Client: Which surface does the nanobody cover on this target, an ADF-H domain-containing protein from Sordariomyceta?
Target sequence: MLGCHHPSAMNGLDAPEIAAAYEAVRSDKDTTNWLLVSHAAGSGQKLTLSRTGSGGVAELSSALDDAQVQYGYARVEYANDKESRRVKFVLVVWIGEGTGVMRKARVSVESGDVKRALAHHSIAVTASDRADLDEGDLVARLRKVGGADYNGGRG
Starting nanobody: QVQLQESGGGLVQAGGSLRLSCAASRSISPSLSMNWYRQPPGMQRELVATILASGRIIYADSVKGRFTISRDRARNTVYLQMNSLKPEDTGVYYCNAGQIPNVSPDVPDYWGQGTQVTVSS

Consultant: Mainly a helix, where the target's P16 and A20 offer nonpolar surface beside acidic E17 and E23, plus a nearby loop at T32 and a strand at L49. The binder's framework and CDR2 lie against the helix, while CDR3 reaches all three. Numbering is sequential along each chain. All structures and binding effects here are computed, and none is measured.

Client: What does Y59M do in the binder's CDR2?

Consultant: It is expected to leave affinity about the same. Y59 only grazes the target's P16, and methionine makes no lasting contact, so the ring seems to contribute little. The binder's P101 gains contact with the target's R51 and T52, but the starting sequence remains the best design so far.

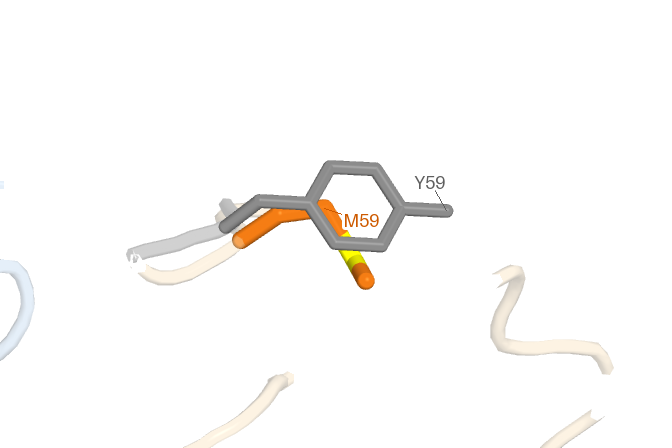
Y59M, with the old side chain gray and the new one orange; target residues, blue in these close-ups, are too distant to appear here. Only one of the repeated predictions is pictured each time, with dashes for its possible hydrogen bonds; the text counts only contacts that most of the models share.

Client: And I58T/I100Y/P101R, across CDR2 and CDR3?

Consultant: This candidate is expected to reduce affinity greatly. Originally, I58 rests against the target's P16 and A20, I100 against E17 and A20, and P101 against L49. Afterward, no reliable binding arrangement emerges. Altering the size or polarity of these nonpolar groups may spoil the fit, but no single edit can be blamed.

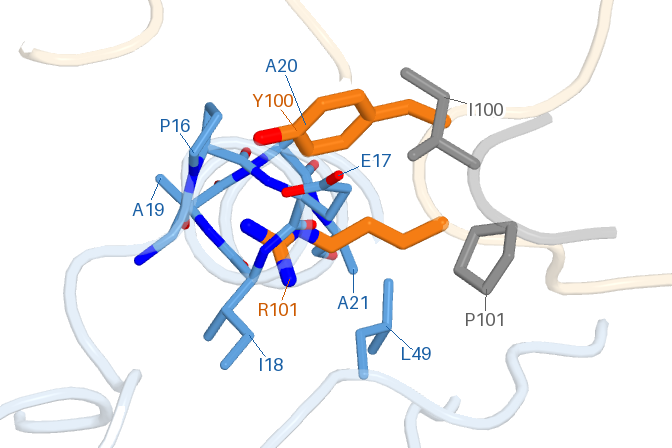
P101R and I100Y laid onto the earlier pose, near target P16, E17, A20 and L49.

Client: What about I100E alone?

Consultant: Again a large reduction in affinity is expected, and the model cannot place the binder with confidence. Glutamate would put a negative charge where isoleucine touches the target's E17 and A20. Repulsion from E17 and the cost of burying a charge are plausible causes.

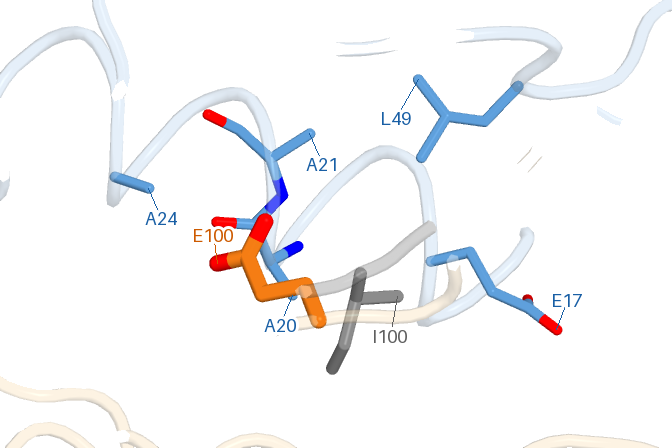
I100E laid onto the earlier pose, near target E17, A20 and A21.

Client: How does I58L fare?

Consultant: It is expected to reduce affinity sharply. The side chain trades the target's P16 for A19 while still touching A20. Leucine is as large and greasy as isoleucine but branches farther from the backbone, so shape, and perhaps the P16 contact, appears to matter.

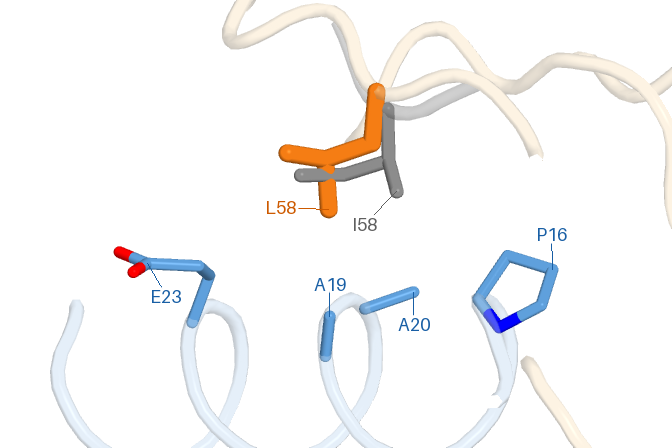
I58L beside target P16, A19, A20 and E23.

Client: And L52N, also in CDR2?

Consultant: Expect a steep drop in affinity. Leucine lies against the target's A20 and E23, whereas the asparagine version has no dependable docked structure. A polar amide is probably a poor cover for alanine's methyl group and the carbon portion of glutamate.

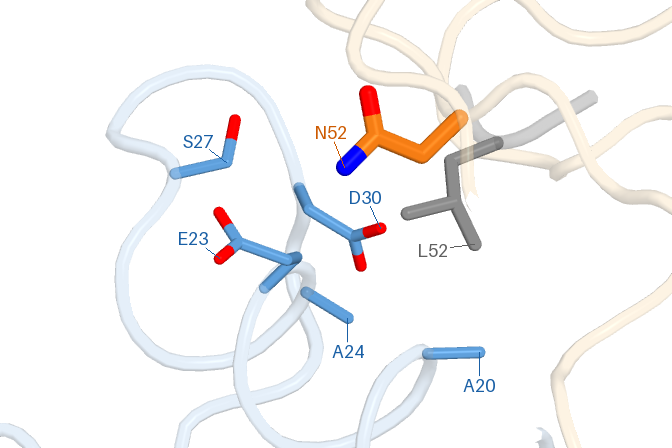
L52N near target A20, E23 and A24.

Client: What happens with R56L?

Consultant: Predicted affinity hardly moves, so the edit is not kept. The binder's R56 both leans on the target's E23 and forms a salt bridge with it. Leucine retains only the nonpolar contact, suggesting that the charge pair adds little, perhaps because water competes for it.

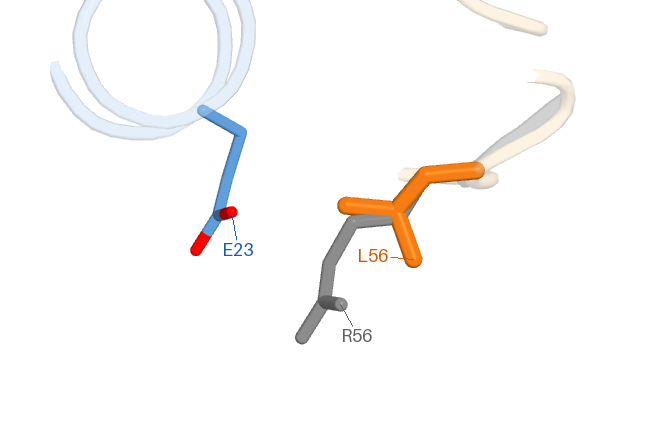
R56L beside target E23.

Client: What about T50D in CDR2?

Consultant: That is expected to reduce affinity substantially. Threonine just brushes the target's A20, and with aspartate the complex becomes too uncertain to describe. A carboxylate facing an alanine on an acidic helix would likely shed water without finding a partner.

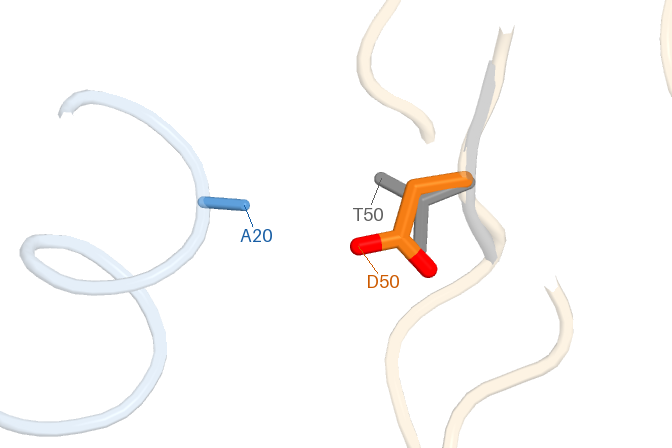
T50D laid onto the earlier pose, near target A20.

Client: And Y59S on the binder?

Consultant: Essentially unchanged affinity is expected. Serine, like tyrosine, only skims the target's P16, again suggesting that this position carries little. Elsewhere, the binder's D106 comes near the target's similarly charged E59. The starting sequence is still the best design so far.

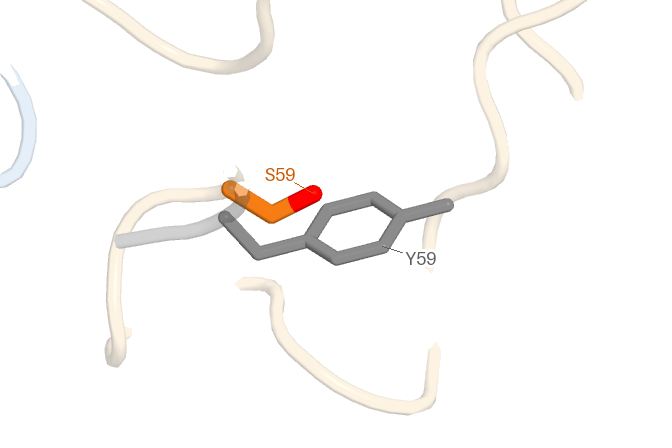
Y59S, with no target residue near enough to draw.

Client: What does A53K do in CDR2?

Consultant: It is expected to reduce affinity. Alanine sits at the fringe of the target's K29 and D30, and lysine presses against D30 without a salt bridge. Crowding or the positive charge of K29 might be responsible, though the contacts do not settle it.

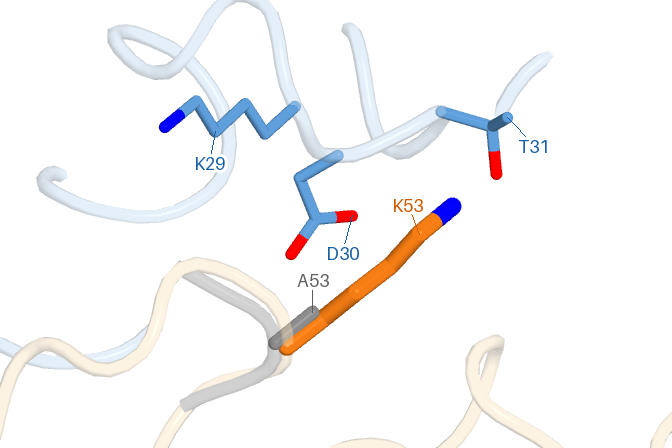
A53K beside target K29, D30 and T31.

Client: How about the binder edit L52F?

Consultant: Affinity is expected to fall a long way, with no trustworthy placement of the binder. Phenylalanine is nonpolar, but its rigid ring may not fit where leucine meets the target's A20 and E23. Together with asparagine, this suggests that both shape and polarity count.

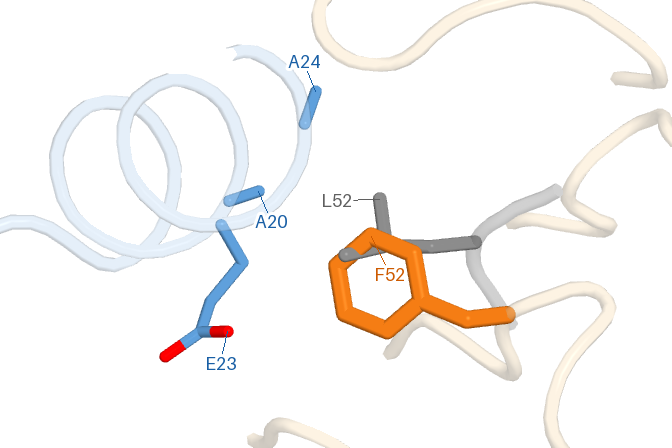
L52F near target A20, E23 and A24.

Client: And Q99N in CDR3?

Consultant: This edit is expected to enhance affinity, making it the best design so far. Both amides hydrogen-bond to the target's T32, so the contacts do not explain the gain. The shorter asparagine may hold that bond with less loss of flexibility.

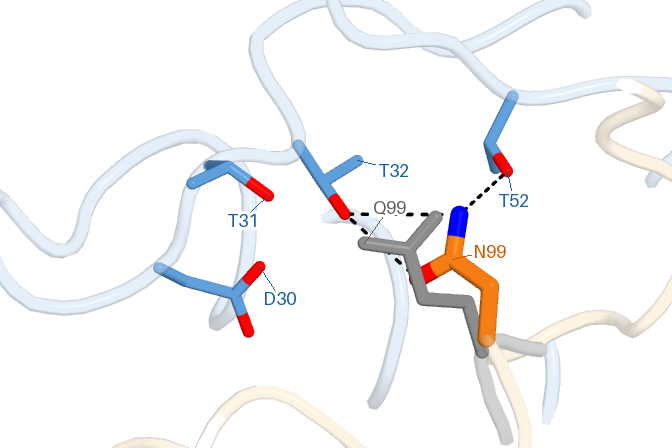
Q99N near target D30, T31, T32 and T52.

Client: What follows from adding S31T/T50V/D106G?

Consultant: Enhanced affinity is expected, and all three carry forward into the best design so far. In CDR1, position 31 goes from no stable contact to touching the target's T31. V50 replaces threonine's hydroxyl with a methyl and sits more fully against the target's A20. In CDR3, G106 makes no lasting contact but removes a negative charge near the target's E59.

The binder's L52, I58 and P101 also gain the target's A24, A19 and E17 respectively, while binder A60 leaves target P16. Each edit is chemically plausible, but their contributions cannot be separated.

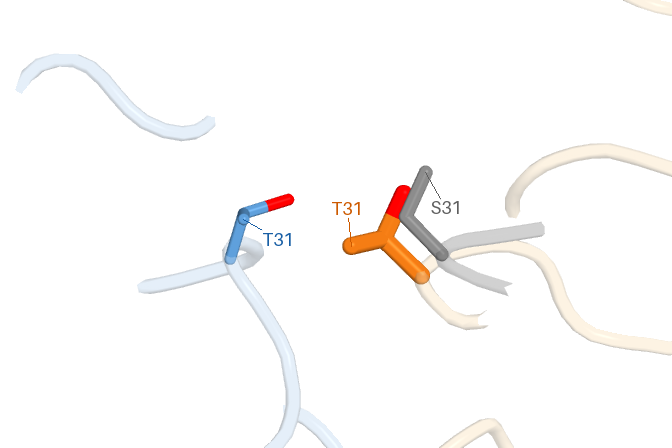
The binder's S31T beside target T31.

Client: What about L52Y on that design?

Consultant: A severe reduction in affinity is expected. The binder's leucine now touches the target's A20, E23 and A24, and tyrosine yields no credible complex. As with phenylalanine, the ring is probably too bulky against this helix.

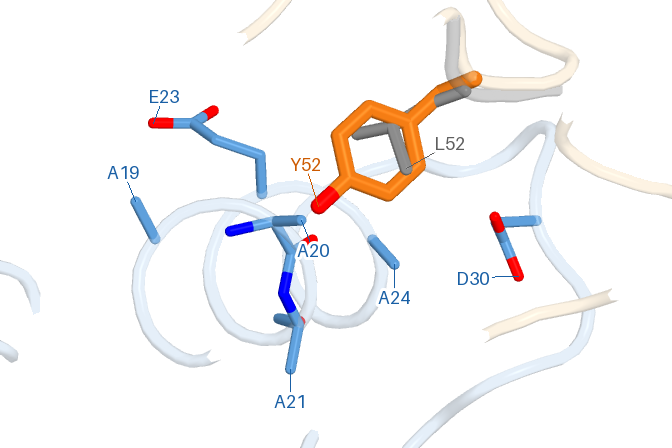
L52Y laid onto the earlier pose, near target A20, E23 and A24.

Client: And P101G in CDR3?

Consultant: It is expected to enhance affinity, giving a new best design so far. Proline touches the target's E17, whereas glycine forms a backbone-to-backbone hydrogen bond with the target's T52. Glycine has the backbone NH that proline lacks, and its flexibility may let the loop settle along that strand.

The binder's N102 also gains a backbone hydrogen bond to T52, and V103 nestles against the target's W34 and R51. These gains apparently outweigh losing the contacts of binder L52 with target A24 and binder I100 with target A20, and N102's bond to the target's S50 backbone.

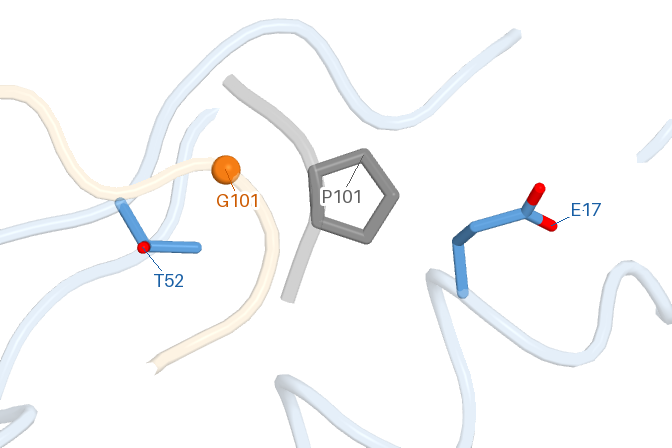
P101G beside target E17 and T52.

Client: What does T31M do in the binder's CDR1?

Consultant: No appreciable change in affinity is expected, so threonine stays. Methionine extends the contact from the target's T31 to K29 and D30 as well. Touching more of this polar loop seems to bring little benefit.

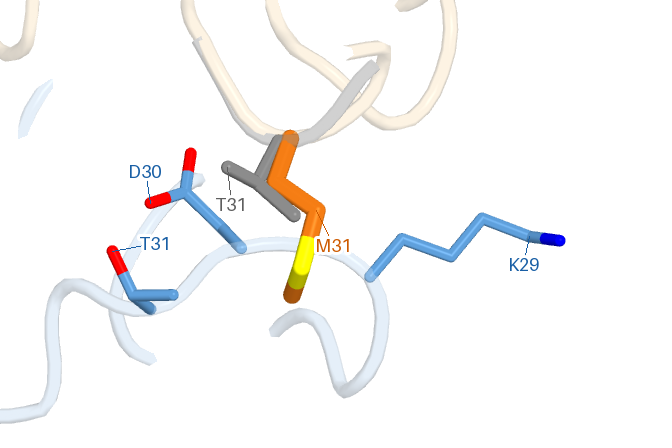
T31M on the binder, beside target K29, D30 and T31.

Client: And R56D/N99A/I100T?

Consultant: Together they are expected to reduce affinity heavily, and the binding mode becomes uncertain. D56 would face the target's E23 with a like charge in place of a salt bridge. A99 cannot make N99's side-chain hydrogen bond, which by now goes to the target's T31. T100 shrinks a residue that touches the target's E17 and bonds through its backbone to T52. Any or all could contribute.

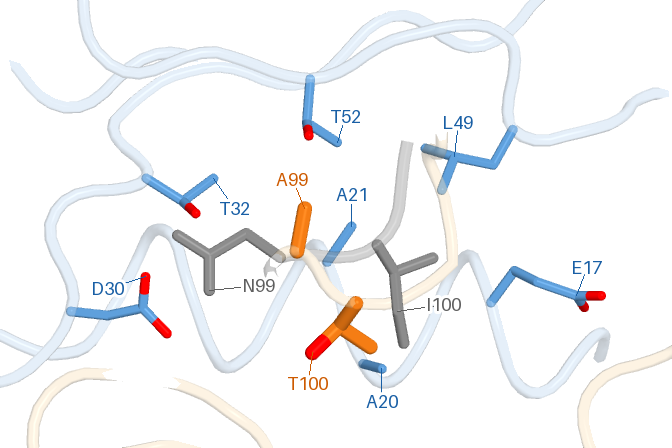
I100T and N99A laid onto the earlier pose, near target E17, D30, T32 and T52.

Client: Which design comes out best overall?

Consultant: The one carrying S31T/T50V/Q99N/P101G/D106G. It has a confidently modelled interface and is expected to enhance affinity greatly over the start.
Final sequence: QVQLQESGGGLVQAGGSLRLSCAASRSISPTLSMNWYRQPPGMQRELVAVILASGRIIYADSVKGRFTISRDRARNTVYLQMNSLKPEDTGVYYCNAGNIGNVSPGVPDYWGQGTQVTVSS

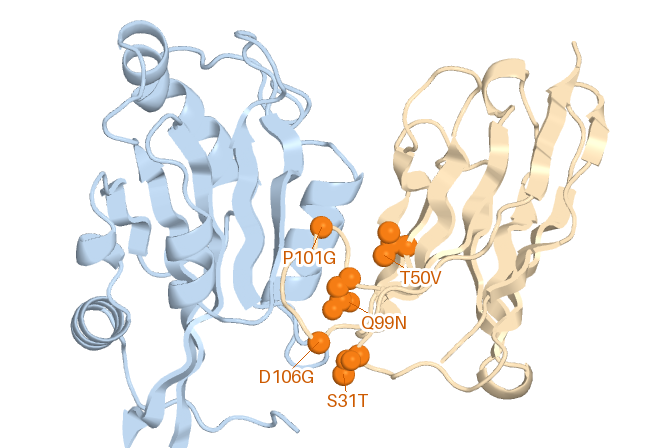
The final complex, target pale blue and binder pale orange, with side chains that differ from the start as orange spheres.

Client: So what does this target want from a binder?

Consultant: The predictions favor closely fitting aliphatic side chains over the target's helix: L47 against P16 and E17, L52 against A20 and E23, I58 against P16, A19 and A20, and I100 against E17. V50 suits the target's A20 too, though it appears only alongside other edits. In CDR3, they favor asparagine at 99 for bonding to the target's loop, and glycine at 101, with the backbone bonding to the target's T52 and V103 resting against W34 and R51.

Binder positions 31 and 59 tolerate the alternatives tried, and 56 accepts leucine. The predictions argue against acids at 50 or 100, asparagine or aromatic rings at 52, lysine at 53, and even leucine at 58.